The target is a DUF427 domain-containing protein from Paracoccaceae.

Target sequence: MASDIRIRKVPGRWVVRSDGAVLAETADALELEEDTLAPIILFPREDVAMAFLDAEGREDRALGTTQHFALVDASTTTPAVAWSVETPHADAARLAGHIAFDMRKVTVERL

Starting minibinder sequence: SDEAVEALVGLSNEDFVRVLEAAVAELRRRGRDADRLARQVRYARANPDRLTPIRKARLIAAFRREGAFPTLRAELRRQ

Modelled complex:
């Protein structure tokens, strides 16, 4: 194994807020842990306000082909707010259909 | 055809959000789980100036995917 990843369902209701508005909310969040990196909380795509996320770029990454998204809200367009592993490799297969958010740009919190 | 879709997209942003809010309320009155649609409509309410025709079409498509387009169309007619 080249890298050590762990994907698990996490308990509770989770929300993503941008500028006070709720961009996503789910009871079915996943947590991705990679070695020493900070955990990432992922949201089922159907629980995200995708209407306001614009696809911007794709690239191949360790977990698989990754689609990046910009957020368009009240007065701003914020690049690279979210990403999705569109074609995950075998050990990341559970990430399919989920959206991760950059916690430096939006708030991800458990209710 | 998409005559109802064009009518919905052509509403003012305020009227568009009102129609979608009414549709969510009607789904809930009928016992449907409308929580996913409700979240997207609340986000649109918080961001009305960003409702371009493309974003309106995406929201309408969300209603279609949830099987809620007939309810949405009925609310358009009431407005």
């Amino acid at each position: 194994m080249a890298s050590d990843i762990r994907i698990r369902k996490v308990p509770g209701r989770w929300v993503v807020r941008s500028d006070g508005a709720v961009l996503a909310e789910t009871a079915d969040a996943l947590e991705l842990e990679e070695d020493t990196l900070a955990p990432i909380i992922l949201f089922p795509r159907e629980d995200v306000a995708m209407a306001f996320l614009d696809a911007e770029g794709r690239e191949d990454r360790a977990l698989g082909t990754t689609q990046h998204f910009a957020l368009v809200d009240a007065s701003t367009t914020t690049p690279a707010v979210a990403w999705s592993v569109e074609t995950p490799h075998a050990d990341a297969a559970r990430l399919a259909g989920h959206i991760a958010f950059d916690m430096r740009k939006v708030t991800v919190e458990r209710l | 055809s998409d005559e109802a879709v064009e009518a919905l997209v052509g509403l003012s942003n305020e009227d568009f959000v009102r129609v979608l809010e009414a549709a969510v309320a009607e789904l809930r009155r009928r016992g449907r789980d409308a929580d996913r649609l409700a979240r997207q409509v609340r986000y649109a309410r918080a961001n009305p100036d960003r409702l371009t025709p493309i974003r309106k079409a995406r929201l309408i498509a969300a209603f279609r995917r949830e099987g809620a387009f007939p309810t949405l169309r009925a609310e358009l007619r009431r407005q």

All structures and outcomes below are computed by a predictive model, not measured, and real binding may differ.

## Variant 1: Arg77

Glutamate in place of the binder's Arg77 gives much weaker predicted binding than the running best, here the starting design. Arg77, in helix 5, has no steady contact with the target, yet the variant cannot be placed confidently. The contacts do not explain this loss.

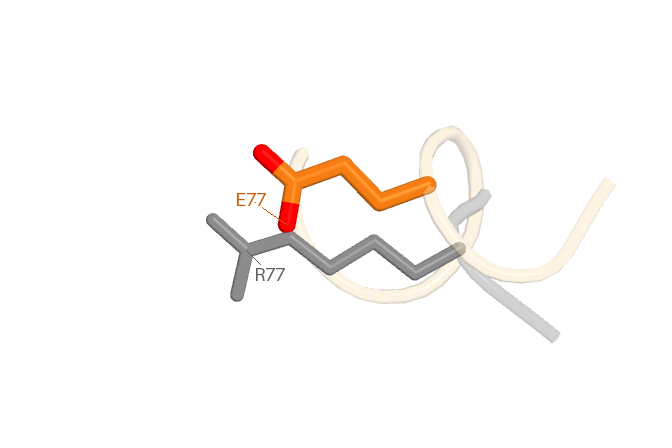
Glutamate in place of Arg77, with no target residue near enough to draw; close-ups show old side chains in gray, new ones in orange and target residues in blue. In every panel, a dashed line is a polar contact in that particular model; the text follows the consensus of the predictions, so the two can differ.

## Variant 2: Arg39 and Arg50

With lysine in place of Arg39 and tyrosine in place of Arg50, predicted affinity falls sharply. Arg39, in helix 3, forms a salt bridge with target Asp47 and a hydrogen bond to the Glu25 backbone, while Arg50, in a loop, lies against target Phe52, Val72 and Asp73. No reliable pose emerges, and either mutation could be responsible.

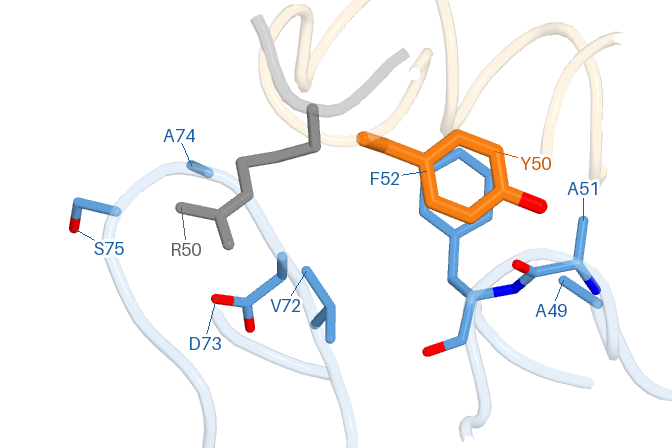
Tyrosine in place of Arg50, overlaid on the earlier pose near target Phe52, Val72 and Asp73.

## Variant 3: Arg58

Following asparagine in place of Arg58, computed affinity decreases greatly relative to the running best. This helix 4 arginine bonds to the backbone of target Ala51 and pairs with Asp54. The variant's position is uncertain, perhaps because a shorter, neutral side chain cannot sustain those links in this arrangement.

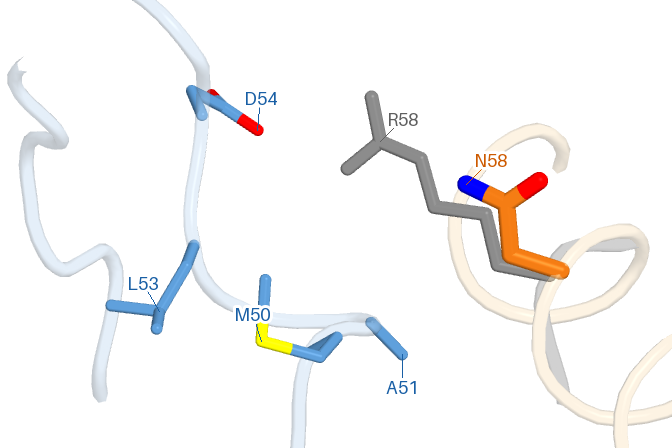
Asparagine in place of Arg58, overlaid on the earlier pose near target Ala51 and Asp54.

## Variant 4: Arg39 and Ala44

Phenylalanine in place of Arg39, with tyrosine in place of Ala44, is predicted to bind far more weakly than the running best. No dependable complex is modelled. Phenylalanine cannot form the salt bridge to target Asp47, and tyrosine may crowd target Phe52, which the small alanine already touches.

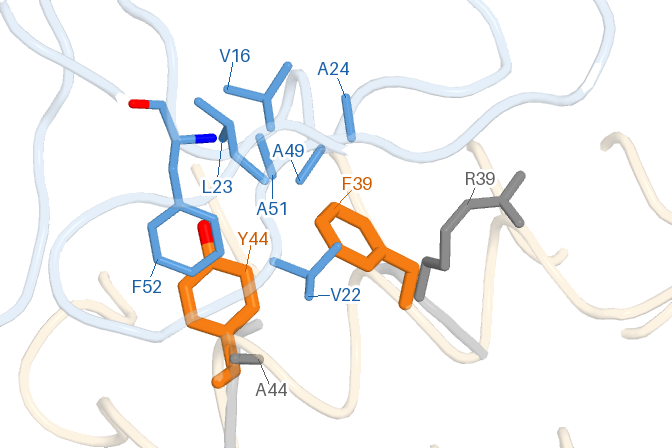
Phenylalanine in place of Arg39 and tyrosine in place of Ala44, overlaid on the earlier pose near target Leu23, Ala49 and Phe52.

## Variant 5: Arg50 and Ile54

With histidine in place of both Arg50 and Ile54, predicted affinity climbs, and the pair is carried forward. His50 keeps contact with target Phe52 and Asp73 but leaves Val72. In helix 4, His54 grazes target Asp54, whereas isoleucine had no steady partner. The gain may be partly indirect: binder Arg36 acquires salt bridges to target Glu46 and Asp47, and binder Gln40 a hydrogen bond to the target's Ala51 backbone.

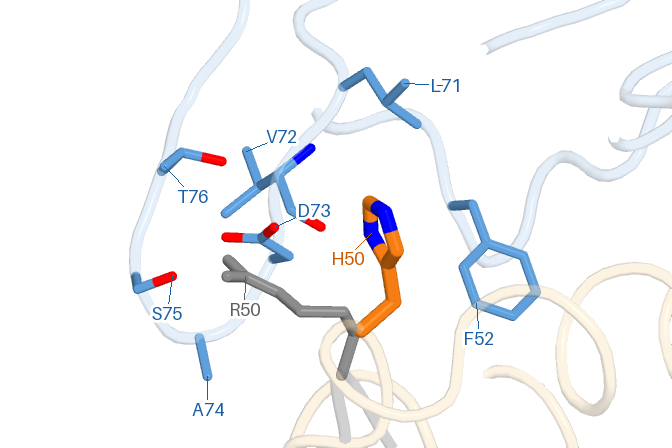
Histidine in place of Arg50, near target Phe52, Val72 and Asp73.

## Variant 6: Tyr43 and Leu51

Following phenylalanine in place of Tyr43 and tyrosine in place of Leu51, modelled affinity increases greatly, making this the running best. The binder shifts. Position 43, in helix 3, moves from target Ala21, Val22, Leu23 and Phe52 to Ala24, Asp47, Val48 and Ala49, a mostly nonpolar patch that may suit a ring without a hydroxyl. In the loop, Tyr51 covers target Ala51 as well as Phe52.

Binder Arg39 now pairs with target Glu46, Arg36 loses its salt bridges, and Gln40 bonds to the target's Val48 backbone. The two mutations cannot be credited separately.

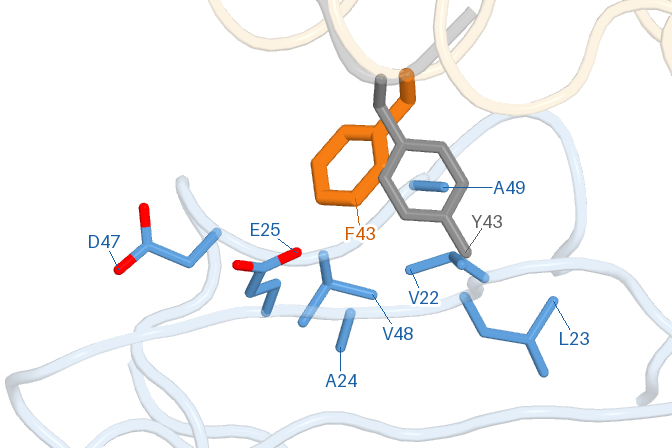
Phenylalanine in place of Tyr43 near target Ala24, Val48 and Ala49, with the old binder overlaid on the new pose.

## Variant 7: Arg39

Alanine in place of Arg39 yields much weaker predicted binding than the running best. The salt bridge to target Glu46 disappears, and the binder adopts a different pose, with Ala39 against target Met103 and Arg104. The arginine therefore seems to help anchor helix 3 at the target's acidic loop.

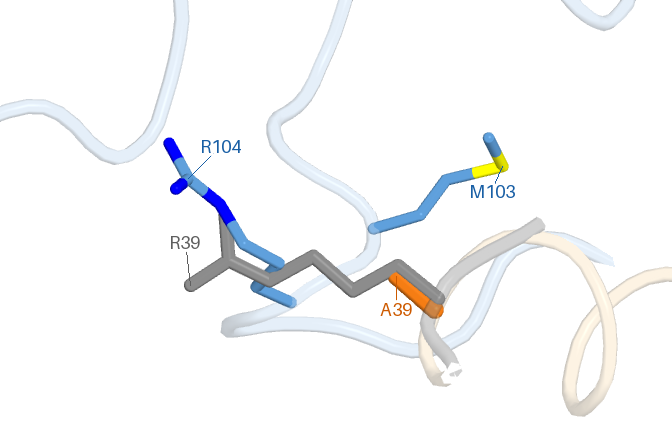
Alanine in place of Arg39 near target Met103 and Arg104, with the old binder overlaid on the new pose.

## Variant 8: Phe43 and Arg55

With isoleucine in place of Phe43 and glutamate in place of Arg55, expected affinity drops steeply. Isoleucine retains target Asp47, Val48 and Ala49 but loses Ala24. Glutamate, in helix 4, still rests on target Ala51 and Phe52 but lacks arginine's donors for the hydrogen bond to the Val72 backbone. Contacts elsewhere also rearrange, so the cause is unresolved.

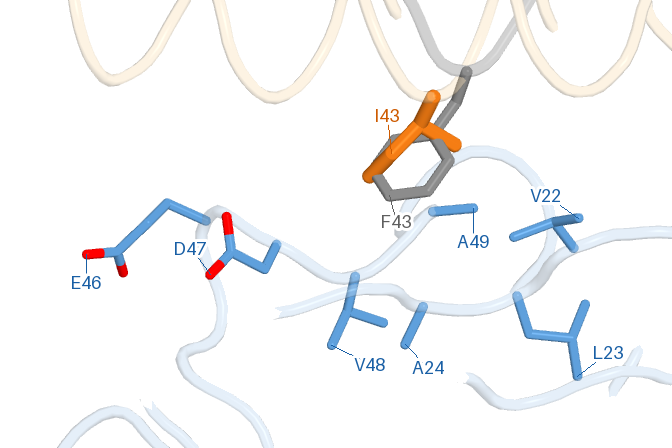
Isoleucine in place of Phe43, near target Ala24, Asp47, Val48 and Ala49.

## Variant 9: Arg39 and Tyr51

Following glutamate in place of Arg39 and leucine in place of Tyr51, predicted affinity decreases markedly. No trustworthy pose is found. Glutamate would plausibly repel target Glu46, the arginine's partner, and leucine gives up the ring that covers target Ala51 and Phe52.

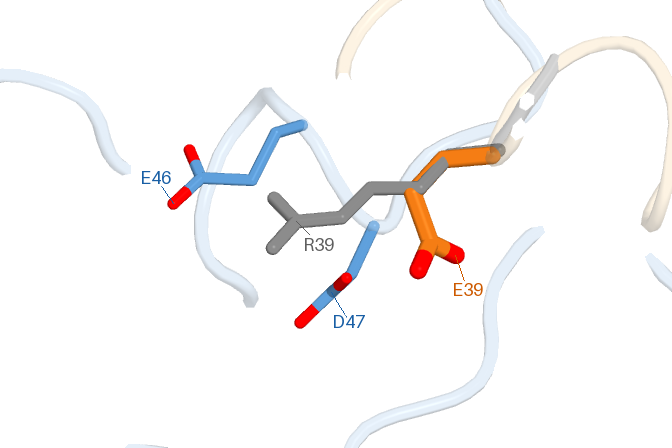
Glutamate in place of Arg39, overlaid on the earlier pose near target Glu46 and Asp47.

## Variant 10: His50 and Arg55

Lysine in place of His50, with phenylalanine in place of Arg55, is computed to bind far more weakly than the running best. Lys50 keeps target Ala21 and Phe52, exchanging contact with Gly20 for a hydrogen bond to the Asp19 backbone. Phe55 preserves packing on target Ala51 and Phe52 but loses the Val72 bond, hinting that packing alone is insufficient there.

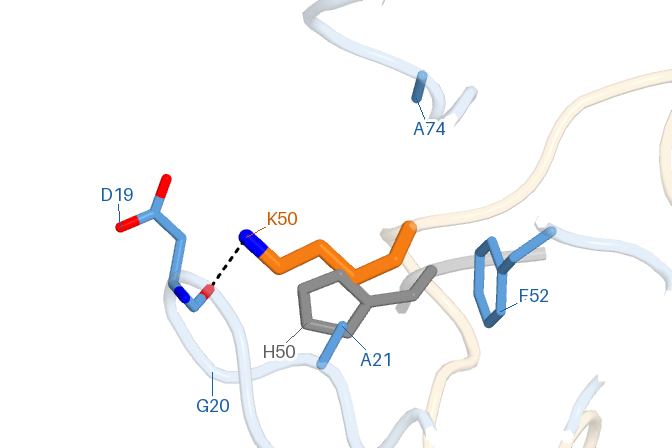
Lysine in place of His50, near target Asp19, Ala21 and Phe52.

## Variant 11: Phe43 and Arg55

With tyrosine in place of Phe43 and tryptophan in place of Arg55, modelled affinity falls a long way. The binder has no well-defined placement. The added hydroxyl may fit poorly against target Ala24 and Val48, or the bulky indole may fail to reproduce arginine's bond to target Val72.

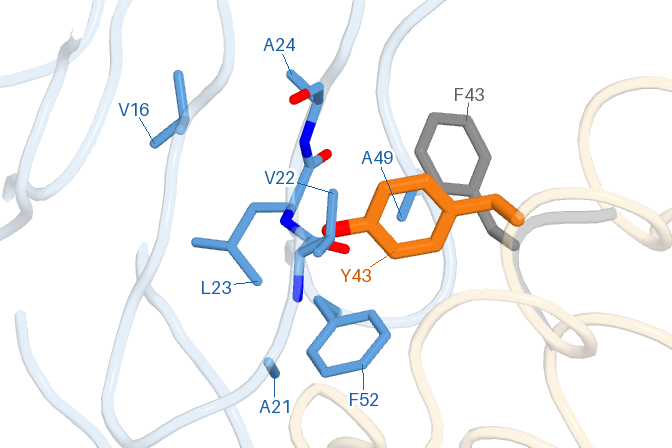
Tyrosine in place of Phe43, overlaid on the earlier pose near target Val22, Ala24 and Ala49.

## Variant 12: His54

Following isoleucine in place of His54, predicted affinity decreases sharply against the running best. Histidine only brushes target Val72 and Ala74, yet restoring the original residue leaves no confident pose. This single mutation shows that His54 matters in the model, although such light contacts do not explain why.

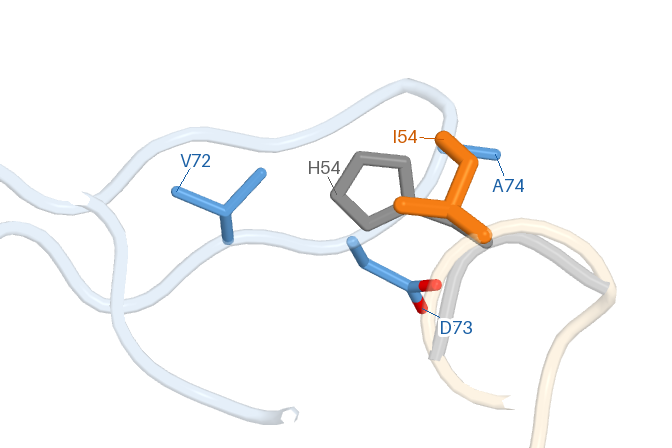
Isoleucine in place of His54, overlaid on the earlier pose near target Val72, Asp73 and Ala74.

## Variant 13: Gln40 and Phe43

Lysine in place of Gln40, with tyrosine in place of Phe43, gives far weaker expected binding than the running best. The pose becomes uncertain. Gln40, in helix 3, bonds to the backbone of target Val48 and Met50, an arrangement that lysine, able only to donate hydrogen bonds, may not match. The returning hydroxyl could also contribute.

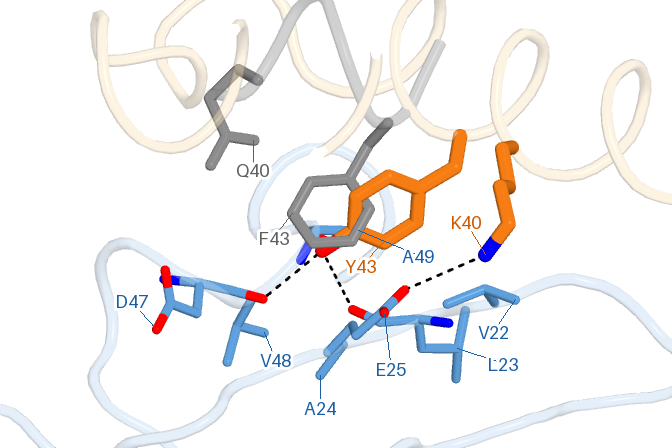
Tyrosine in place of Phe43 and lysine in place of Gln40, near target Ala24, Val48 and Ala49.

## Variant 14: Arg55 and Arg58

With lysine in place of Arg55 and glycine in place of Arg58, predicted affinity declines steeply. Lysine touches target Ala51, Phe52 and Val72 but loses the backbone bond. Glycine scarcely reaches target Ala51, forfeits the Asp54 salt bridge and Leu53 backbone bond, and may loosen helix 4. A new contact between binder Arg36 and target Glu46 does not compensate.

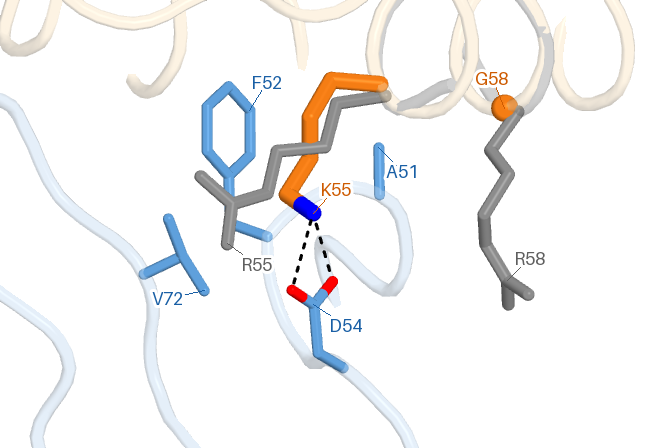
Lysine in place of Arg55 and glycine in place of Arg58 near target Ala51, Asp54 and Val72, with the old binder overlaid on the new pose.

## Variant 15: Asn47 and His50

Following aspartate in place of Asn47 and tyrosine in place of His50, computed affinity decreases greatly. Asn47, in the loop, lies against target Ala21, Val22 and Phe52 and bonds to the Val22 backbone. Aspartate loses that bond, possibly for lack of an amide donor, and only skims the surface. Tyr50 keeps target Ala21 and Phe52 but loses Gly20.

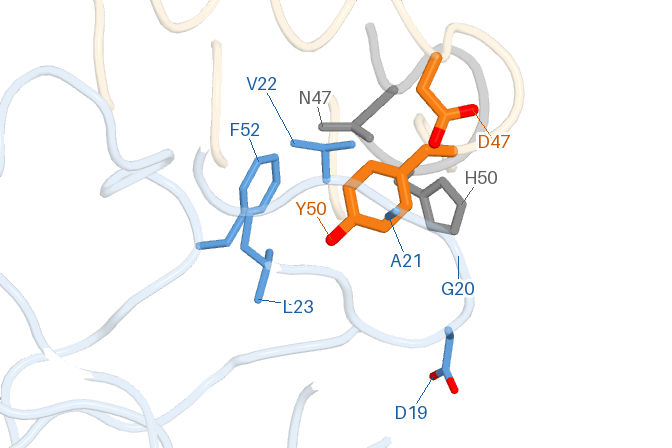
Tyrosine in place of His50 and aspartate in place of Asn47, near target Gly20, Ala21, Val22 and Phe52.

## Variant 16: Arg58 and Leu59

Leucine in place of Arg58, with alanine in place of Leu59, is predicted to bind much more weakly than the running best. No reliable complex results. Leucine's side chain cannot hydrogen-bond to target Leu53 or Asp54. Leu59 hardly meets target Ala51, but may support the binder's own fold.

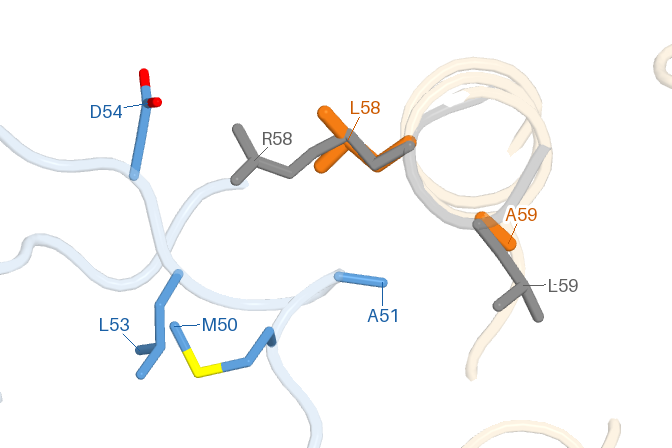
Leucine in place of Arg58 and alanine in place of Leu59, overlaid on the earlier pose near target Ala51, Leu53 and Asp54.

## Variant 17: Gln40 and Arg55

With valine in place of Gln40 and lysine in place of Arg55, expected affinity plunges. The binder's placement is again unresolved. Valine cannot make glutamine's bonds to target Val48 and Met50, and lysine may again miss the bond to target Val72.

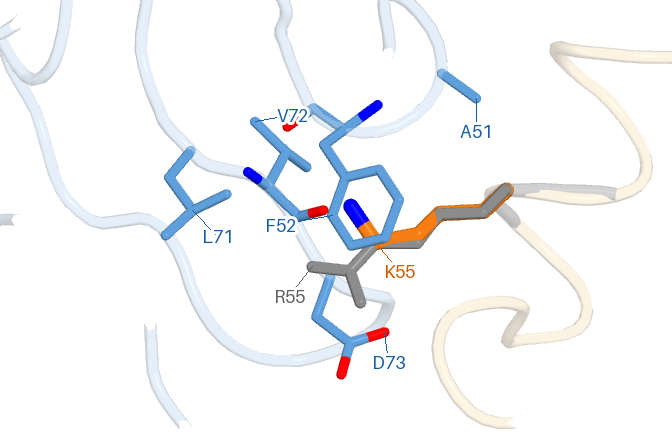
Lysine in place of Arg55, overlaid on the earlier pose near target Ala51, Phe52 and Val72.

## Variant 18: Arg58

Following asparagine in place of Arg58, predicted affinity increases over the running best, and the mutation is kept. Arginine's salt bridge to target Asp54 and bond to the Leu53 backbone give way to hydrogen bonds with Asp54 and the Ala51 backbone. Binder His54 now also bonds to target Asp54, while binder Thr52 and Arg55 pack against target Ala74 and Val72, respectively. The same mutation fared badly in the starting design, suggesting that the short amide suits only the remodelled interface.

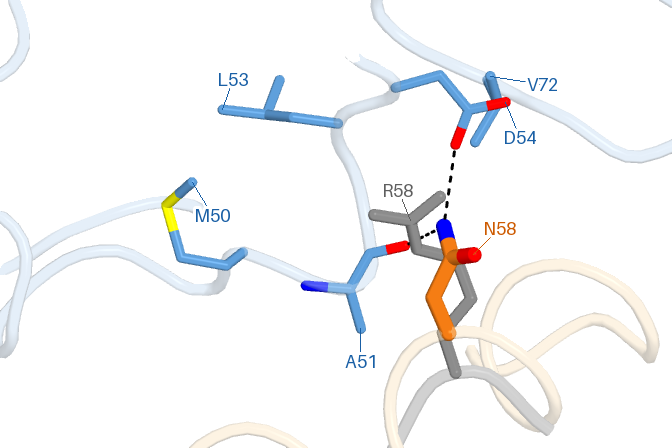
Asparagine in place of Arg58, near target Ala51, Leu53 and Asp54.

## The resulting design

Variant 18 is the best overall, with a confidently modelled interface and far stronger predicted binding than the starting design. It carries Phe43, His50, Tyr51, His54 and Asn58.

Final sequence: SDEAVEALVGLSNEDFVRVLEAAVAELRRRGRDADRLARQVRFARANPDHYTPHRKANLIAAFRREGAFPTLRAELRRQ

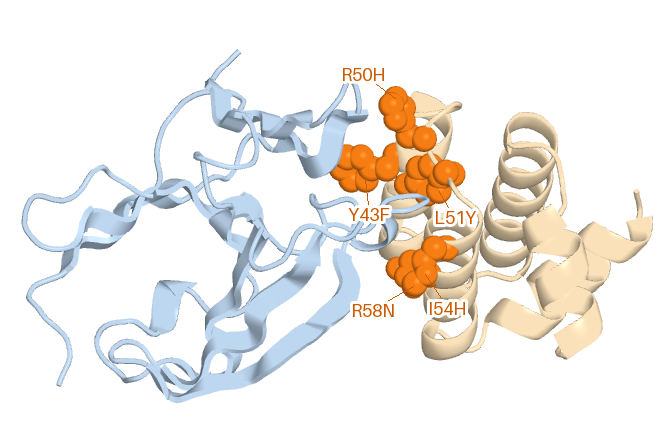
The final complex, with the target in pale blue, the binder in pale orange and side chains that differ from the start as orange spheres.

## What the target favors

The predictions favor a binder that combines aromatic packing with hydrogen bonds to the target's backbone. In helix 3, they favor arginine at 39 beside target Glu46 and Asp47, glutamine at 40 for the Val48 and Met50 backbone, and phenylalanine at 43 against Ala24, Val48 and Ala49. In the loop, binder Asn47, His50 and Tyr51 gather around target Phe52, with Asn47 also bonding to target Val22. In helix 4, Arg55 bonds to target Val72 and pairs with Asp73, while His54 and Asn58 both engage target Asp54.

The predictions discourage removing the positive charge at binder position 39, restoring isoleucine at 54, or placing glutamate at 77. Variants that lose the hydrogen bonds at 40, 47 or 55 also fare poorly, although that evidence comes from paired mutations. Position 58 appears to need a polar side chain whose length suits the pose.